Biochemist: The target is a putative nucleotidyltransferase substrate binding domain-containing protein from Vibrio parahaemolyticus, possibly just one domain of it: MLENNGHNEKSLNIKKSAIGLLVDIARIYALHKGGGMLSTEERFDFAYDRGLINSTSHQDLIGTYRYVTQLRYSHQLQCLQGGKPVTNAIFPEHFGSFERQHLKDAFRIIRGYQDTLKMKFGS

The starting binder is a nanobody: EVQLVESGGGLVQAGESLRLSCAASGSLDRYAAIGWYRQPPGKQREGVAAIITRTITHYAESVKGRFAISKANAKNTVYLQMNSLRPEDTAVYYCKVWIDGLEYWGQGTQVTVSS

Backbone model:
Amino acid sequence: MLENNGHNEKSLNIKKSAIGLLVDIARIYALHKGGGMLSTEERFDFAYDRGLINSTSHQDLIGTYRYVTQLRYSHQLQCLQGGKPVTNAIFPEHFGSFERQHLKDAFRIIRGYQDTLKMKFGS
Amino acid sequence: EVQLVESGGGLVQAGESLRLSCAASGSLDRYAAIGWYRQPPGKQREGVAAIITRTITHYAESVKGRFAISKANAKNTVYLQMNSLRPEDTAVYYCKVWIDGLEYWGQGTQVTVSS
Repeated sequence: MLENNGHNEKSLNIKKSAIGLLVDIARIYALHKGGGMLSTEERFDFAYDRGLINSTSHQDLIGTYRYVTQLRYSHQLQCLQGGKPVTNAIFPEHFGSFERQHLKDAFRIIRGYQDTLKMKFGS
Repeated sequence: EVQLVESGGGLVQAGESLRLSCAASGSLDRYAAIGWYRQPPGKQREGVAAIITRTITHYAESVKGRFAISKANAKNTVYLQMNSLRPEDTAVYYCKVWIDGLEYWGQGTQVTVSS
């Protein structure tokens, strides 16, 4: 299989790579127990209230979701302020090493919960 | 609008401890990230410690094991406990929060560590 990444091979689509995955995680928890048309944070609250996740997991998921959403917003504001097209493509290489570690931890959390859901509810 | 007020800076000797406080105008649970940054003399601002997902903490390599970030949600206050201070820790220390696509910074507090 050939990759066609062009010059943006080091860019990261924060919507597809992080936000969307957290939305999918939340939908699985809410749909499994009949949660309806809830926002992503409401879905995590629902899962916590129903005992599907503990307090630590609830805090991790809510905090991670807010962090990656904030990262998207901050990027889009920078695009607008710079007179550039608004995109979801961030460039982790433009972060300081301290901020890159934050992003790495967010992805570790997301992956861990994806794996948990596969074990708990099957794929 | 978010207001942040740092306090607790001062002049200390190497090896001593100091605790910085950052009082926020709003609930800490609303922030996507809360952290401490510092600007040493003649250098760029650098990250020191942060709370990212309400529970996950990060530290710069130069301060790991010596500094500890914590928060008191009831007081809307974030702390930086700084132990075993070294002259290279001399800097203006800033509190930063991230909310609604924006960064908010405090005015900074000076920490000076003498030999």

Where do they meet?

Structural biologist: On two helical stretches of the target, roughly Thr56 to Leu77 and Phe98 to Ile109, which face the nanobody's CDR loops and framework Tyr37. Numbering is sequential along each chain, with no antibody scheme. All structures here, and every verdict on whether binding rises, falls or holds, are computed rather than measured.

Biochemist: Each mutant is built on the best nanobody so far, the incumbent, and compared with it. What does R54P do in CDR2?

Structural biologist: Arg54 rests against the target's Gln59. With the swap, the modelled interaction gets stronger, and this becomes the incumbent. Pro54 touches the same residue, so contacts don't explain the gain; proline may steady the loop.

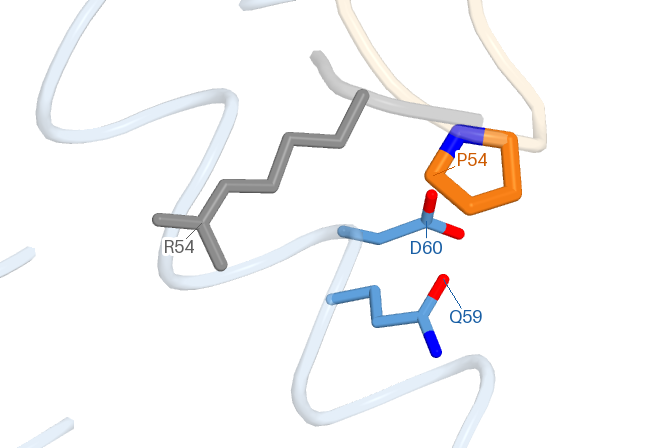
R54P beside Gln59 and Asp60, with the old side chain gray, the new one orange and target residues blue. Dashes in these pictures mark polar contacts in a single prediction; the description keeps to bonds found in a majority of the models.

Biochemist: What about A32T+I52V+I56K?

Structural biologist: Ala32 in CDR1 touches the target's Arg66 and Gln70. In CDR2, Ile52 meets its Tyr67 and His102, and Ile56 its Asp105 and Ile109. The predicted loss is large, with no reliable pose to inspect. Trimming one hydrophobic side chain and charging another could both hurt, but the swaps can't be separated.

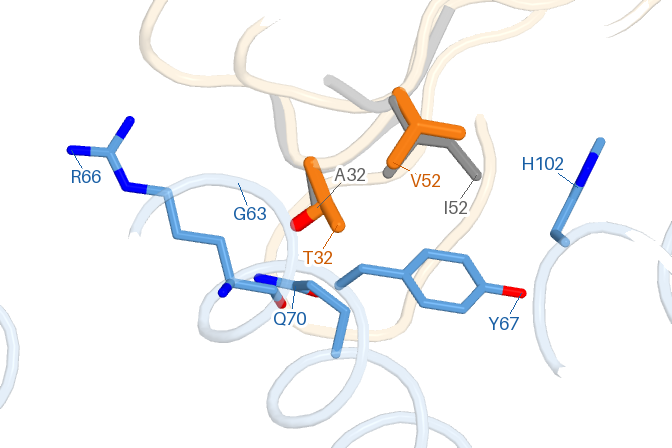
A32T and I52V overlaid on the incumbent's pose, near the target's Arg66, Tyr67, Gln70 and His102.

Biochemist: And I52G+T55V+G101Y?

Structural biologist: Besides Ile52, that changes Thr55, which hydrogen-bonds to the target's Asp60, and CDR3's Gly101, whose backbone bonds to its Gln70. The modelled interaction gets much weaker, and the pose is uncertain. Removing a side chain, losing a hydroxyl and crowding a backbone contact are all plausible causes.

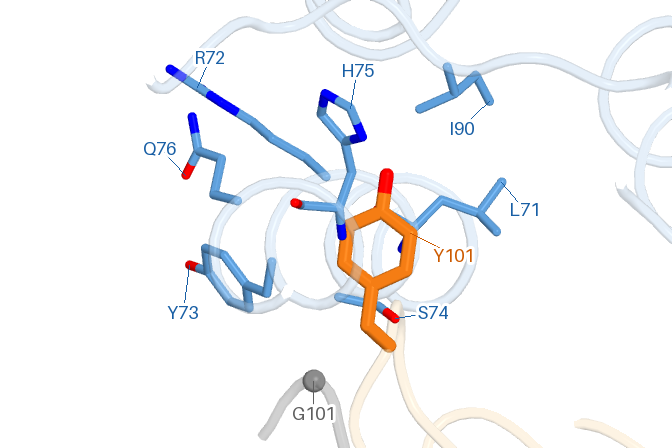
G101Y overlaid on the incumbent's pose, near the target's Leu71, Tyr73 and Ser74.

Biochemist: How does T53H+H58Y+W98L fare?

Structural biologist: Thr53 bonds to the target's Asp60. His58 bonds to its Asp105 and touches its Phe98, Gln101 and His102, while Trp98 in CDR3 covers its Tyr67, Gln70, Leu71 and Ser74. This brings a large predicted loss and no trustworthy pose. Three contact patches change together, so I can't blame one.

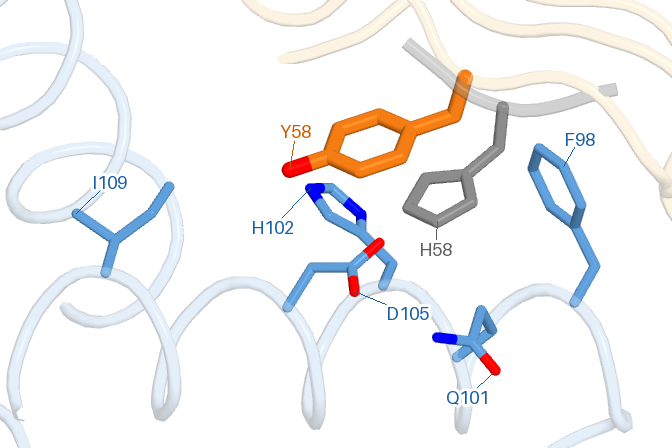
H58Y near the target's Phe98, Gln101, His102 and Asp105.

Biochemist: What happens with D29L in CDR1?

Structural biologist: Asp29 uses its backbone to bond to the target's Arg66. Predicted binding is about unchanged, so the incumbent stays. Leu29 makes no lasting contact, and the nanobody's Ala32 and Leu102 lose theirs, but its Tyr31 settles against the target's Gln59, Ile62 and Arg66, perhaps compensating.

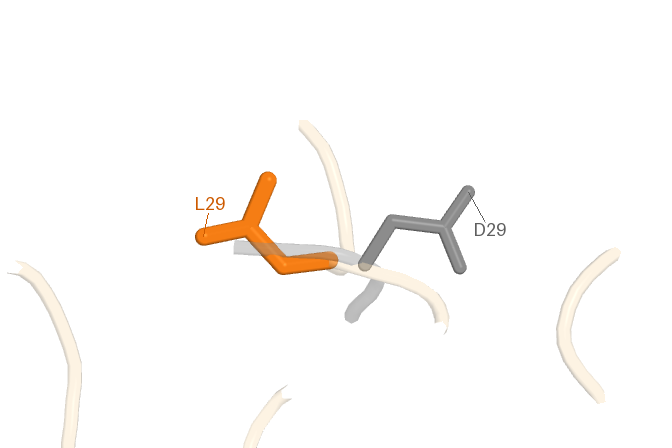
D29L, with no target residue close enough to draw.

Biochemist: And D29M+D100T+L102F?

Structural biologist: Along with Asp29, that replaces two CDR3 residues: Asp100, backbone-bonded to the target's Gln70, and Leu102, lying against its Leu77. The modelled interaction weakens. Thr100 reaches the target's Tyr73, but both backbone bonds go, and Phe102 only grazes Gln70. The nanobody's His58 also loses its bond to Asp105, so the cost may be spread widely.

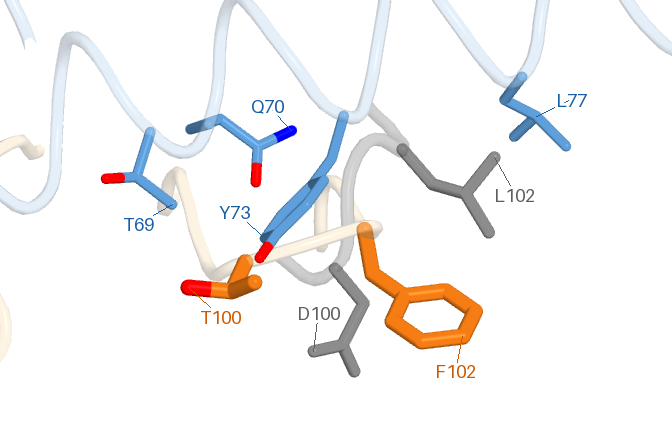
D100T and L102F near the target's Gln70, Tyr73 and Leu77.

Biochemist: What does D100N do alone?

Structural biologist: Asp100 supplies that backbone bond to the target's Gln70. There is no appreciable predicted gain or loss, and the swap isn't kept. Asn100 has no stable contact here, which suggests that neither the charge nor the bond is essential.

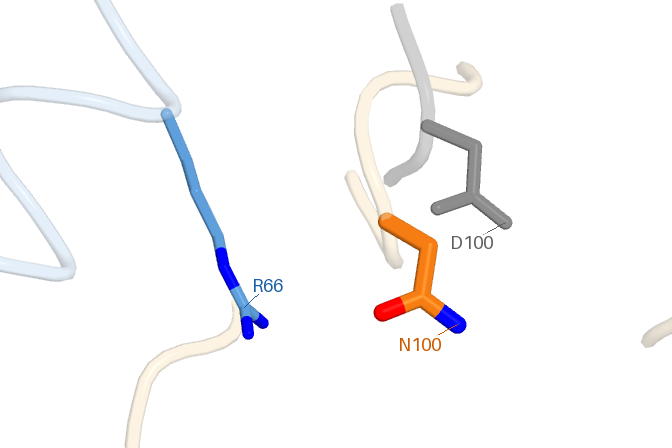
D100N near the target's Arg66.

Biochemist: Suppose it comes as T55S+W98F+D100N.

Structural biologist: Thr55 and Asp100 bond to the target's Asp60 and Gln70, respectively, and Trp98 covers the patch around its Tyr67 and Leu71. This is a predicted gain, and all three swaps carry forward. Ser55 and Asn100 keep those bonds, and the nanobody's new Phe98 covers the same patch. Its Ala33 now touches the target's Tyr67, its Lys96 forms a salt bridge with Glu99, and its Gly101 bonds to Ser74. Smaller side chains may allow closer seating; since D100N alone was neutral, the other swaps probably contribute.

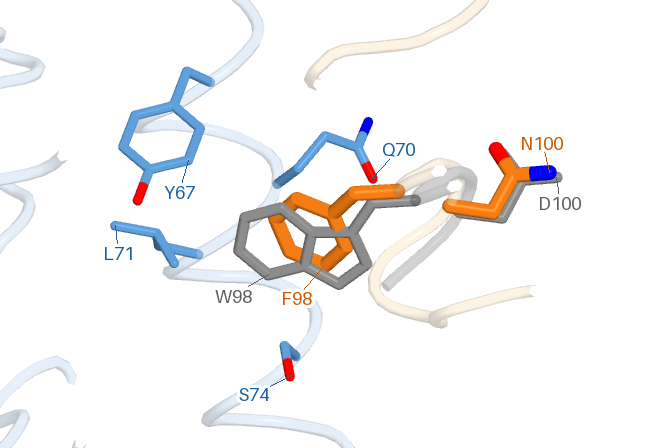
W98F and D100N with the target's Tyr67, Gln70, Leu71 and Ser74.

Biochemist: What of A33L+I99T?

Structural biologist: Ala33 in CDR1 touches the target's Tyr67, while Ile99 in CDR3 just brushes its Gln70. The modelled interaction strengthens, giving a new incumbent. Leu33 spans the target's Tyr67 and His102, and Thr99 stays marginal. Leucine may fill space between the helices, though it isn't tested alone and CDR2 contacts shift too, with Thr53 letting go of the target's Asp60.

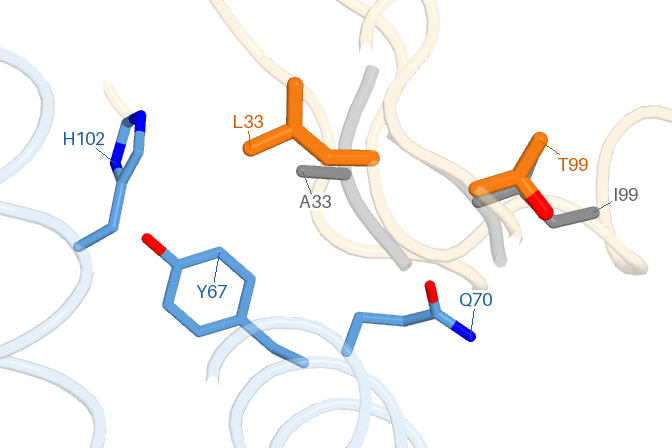
A33L and I99T with the target's Tyr67, Gln70 and His102.

Biochemist: How about A50D+I52L+G101L?

Structural biologist: Ala50 in CDR2 lies against the target's Phe98, Ile52 touches its Gly63, Tyr67 and His102, and Gly101 bonds to its Gln70 and Ser74. The modelled interaction is far weaker. Asp50 gains a bond to the target's His102, but Leu52 retains only Tyr67, and Leu101 trades both backbone bonds for packing against Gln70 and Tyr73. Those losses, or a charge beside an aromatic ring, probably outweigh the additions.

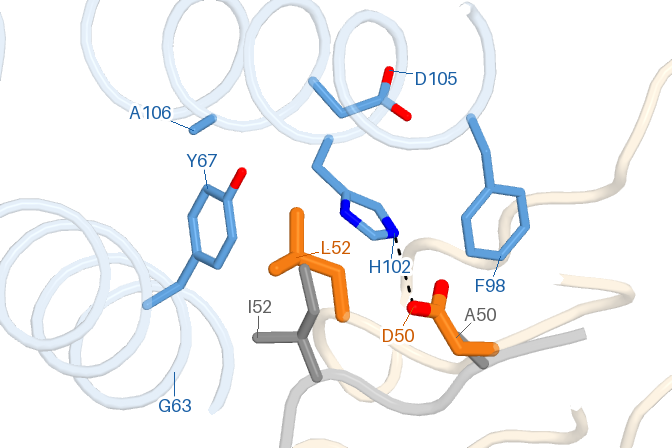
I52L and A50D near the target's Tyr67, Phe98 and His102.

Biochemist: And T53S+H58N+N100G?

Structural biologist: Thr53 now barely reaches the target, His58 bonds to its His102 and Asp105, and Asn100 to its Gln70. Predicted binding holds level, so the incumbent stands. Ser53 bonds to the target's Asp60, Asn58 keeps both bonds while leaving the target's Phe98, and Gly100 keeps the backbone bond, which needs no side chain. Similar polar contacts may explain the tie.

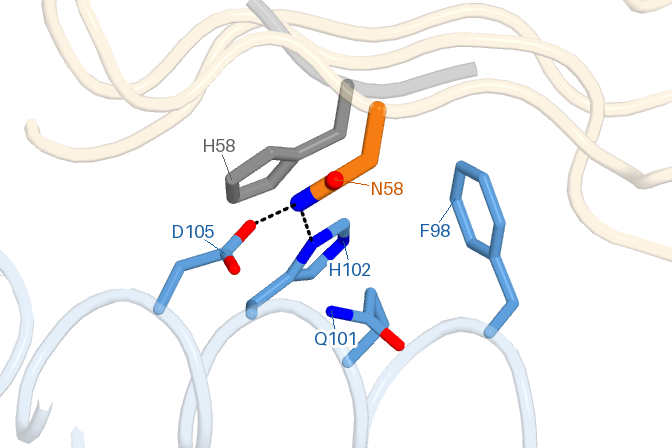
H58N with the target's Phe98, Gln101, His102 and Asp105.

Biochemist: What does I34L+T57I+H58S give?

Structural biologist: Ile34 in CDR1 and Thr57 in CDR2 make no regular target contact, whereas His58 has those two bonds and also touches the target's Phe98 and Gln101. It gives a predicted gain and takes over as incumbent. Leu34 and Ile57 stay off the target, and Ser58 keeps only the Phe98 contact and His102 bond. Elsewhere, the nanobody's Ala32 reaches Arg66 and Tyr67 and its Thr53 regains Asp60, while its Leu33 leaves Tyr67. The loops may sit better, but the contacts give no clear explanation.

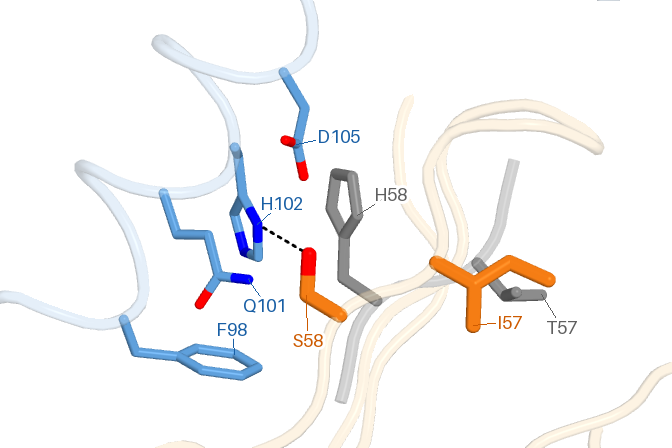
H58S and T57I near the target's Phe98, His102 and Asp105.

Biochemist: Does Y59D matter?

Structural biologist: Tyr59 in CDR2 only skims the target's Phe98. The modelled interaction is essentially unchanged, and tyrosine stays. Asp59 is equally peripheral, probably too far out for its charge to count.

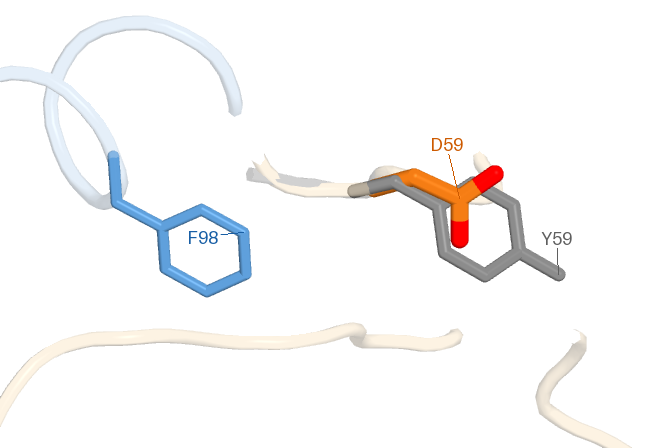
Y59D near the target's Phe98.

Biochemist: What about S55Y+I56M+F98V?

Structural biologist: Ser55 bonds to the target's Asp60 and Arg108, Ile56 lies against its Asp105, Ala106 and Ile109, and the nanobody's Phe98 covers the Tyr67 patch. A large predicted loss follows. Met56 keeps its neighbours, but Tyr55 retains only a backbone bond to Asp60 while leaning on the target's Thr56, and Val98 reaches only Gln70. Losing the ring's coverage and serine's bonds seems the likeliest cause.

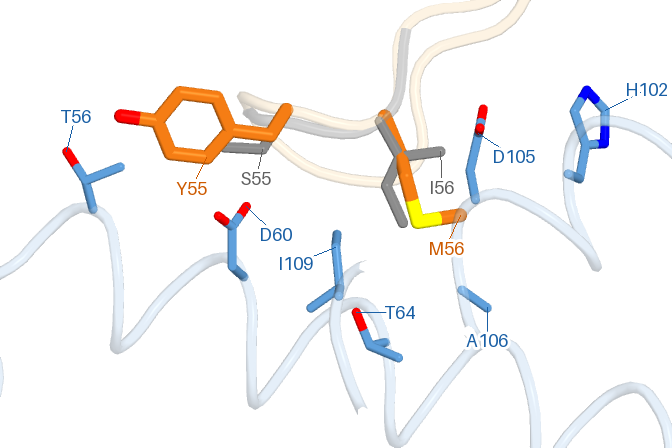
I56M and S55Y near the target's Thr56, Asp60, Asp105 and Ile109.

Biochemist: And S58N+N100G+L102K?

Structural biologist: Ser58 touches the target's Phe98 and bonds to its His102, Asn100 bonds to its Gln70, and Leu102 meets its Leu77. The prediction is a tie, so none is kept. Asn58 leaves Phe98 but adds a bond to Asp105, and Gly100 and Lys102 preserve the old contacts. Lysine's hydrocarbon stem may stand in for leucine.

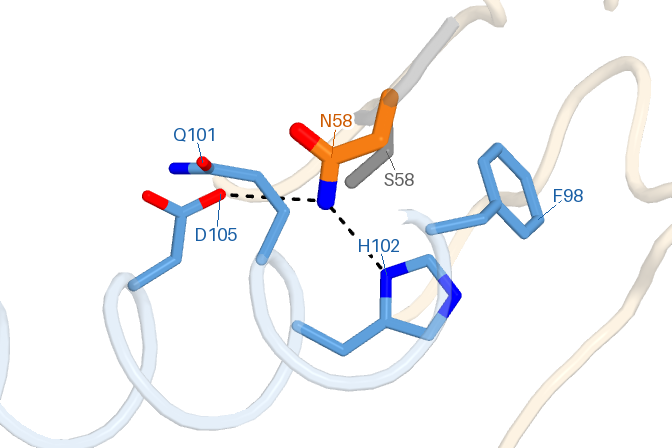
S58N with the target's Phe98, Gln101, His102 and Asp105.

Biochemist: How does L33I+S55E+T99N compare?

Structural biologist: Leu33 touches the target's His102, Ser55 bonds to its Asp60 and Arg108, and Thr99 grazes its Gln70. The modelled interaction gets much weaker. Ile33 meets Tyr67 instead, Asn99 has no consistent contact, and Glu55 abandons its old partners for a salt bridge with the target's Arg66, which the nanobody's Asp29 and Ala32 lose. Repulsion from Asp60 may displace the loop, though that swap isn't isolated.

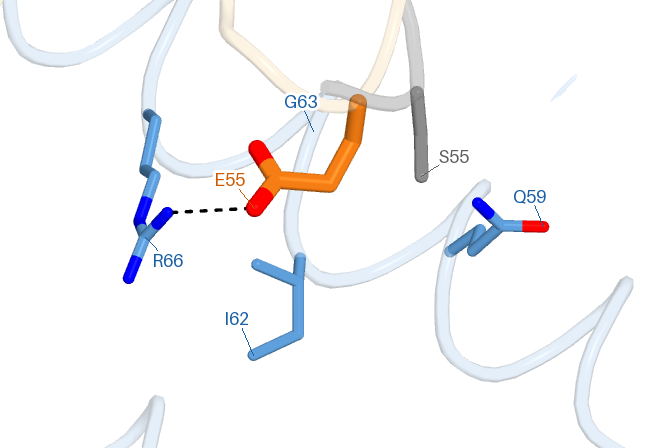
S55E near the target's Gln59, Ile62 and Arg66.

Biochemist: What does I56K do by itself?

Structural biologist: Ile56 nestles against the target's Asp105, Ala106 and Ile109. The predicted loss is large, and no dependable pose emerges. Despite the nearby aspartate, this spot probably needs hydrophobic packing and penalizes a buried charge. The swap could also account for the loss with A32T+I52V+I56K.

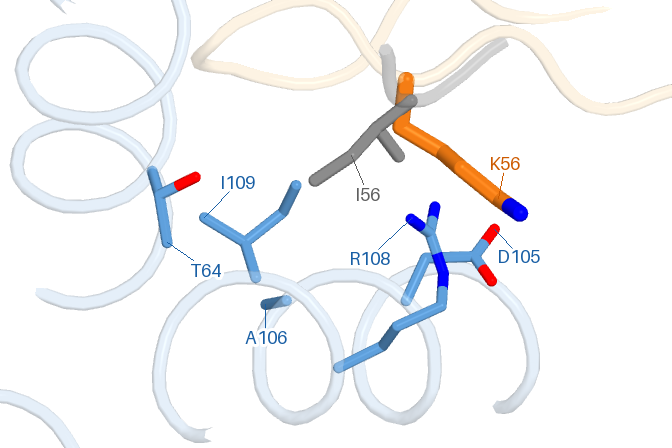
I56K overlaid on the incumbent's pose, near the target's Asp105, Ala106, Arg108 and Ile109.

Biochemist: Which design comes out best overall?

Structural biologist: The one carrying A33L+I34L+R54P+T55S+T57I+H58S+W98F+I99T+D100N. Its modelled interaction is far stronger than the starting nanobody's, and its interface is confidently predicted.

Its sequence is: EVQLVESGGGLVQAGESLRLSCAASGSLDRYALLGWYRQPPGKQREGVAAIITPSIISYAESVKGRFAISKANAKNTVYLQMNSLRPEDTAVYYCKVFTNGLEYWGQGTQVTVSS

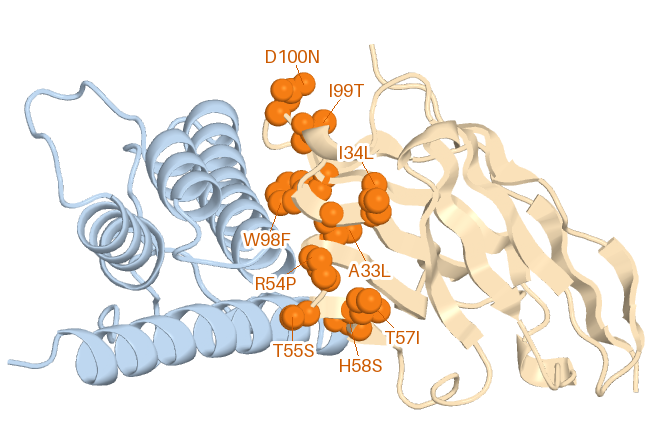
The final complex, with the target pale blue, the binder pale orange and side chains that differ from the start as orange spheres.

Biochemist: So what does this target want from a binder?

Structural biologist: The predictions favor hydrophobic packing flanked by small hydrogen-bonding residues. On the nanobody, that means Leu33 and Ile52 toward the target's His102 and Tyr67, Ile56 against its Ala106 and Ile109, and an aromatic ring at 98 over its Tyr67 and Leu71. Nanobody Tyr37 and Ala50 cover the target's Phe98.

Around that core, they favor proline at nanobody position 54, small hydroxyl side chains at 53 and 55 for the target's Asp60, a modest polar residue at 58 for its His102, and glycine at 101 for backbone bonds to its Gln70 and Ser74. Nanobody positions 29, 59, 100 and 102 each tolerate some change.

The clearest thing to avoid is lysine at 56. Replacing Ile52 or Gly101, putting a bulky or acidic residue at 55, and dropping the ring at 98 also accompany large predicted losses, though only in combination with other swaps.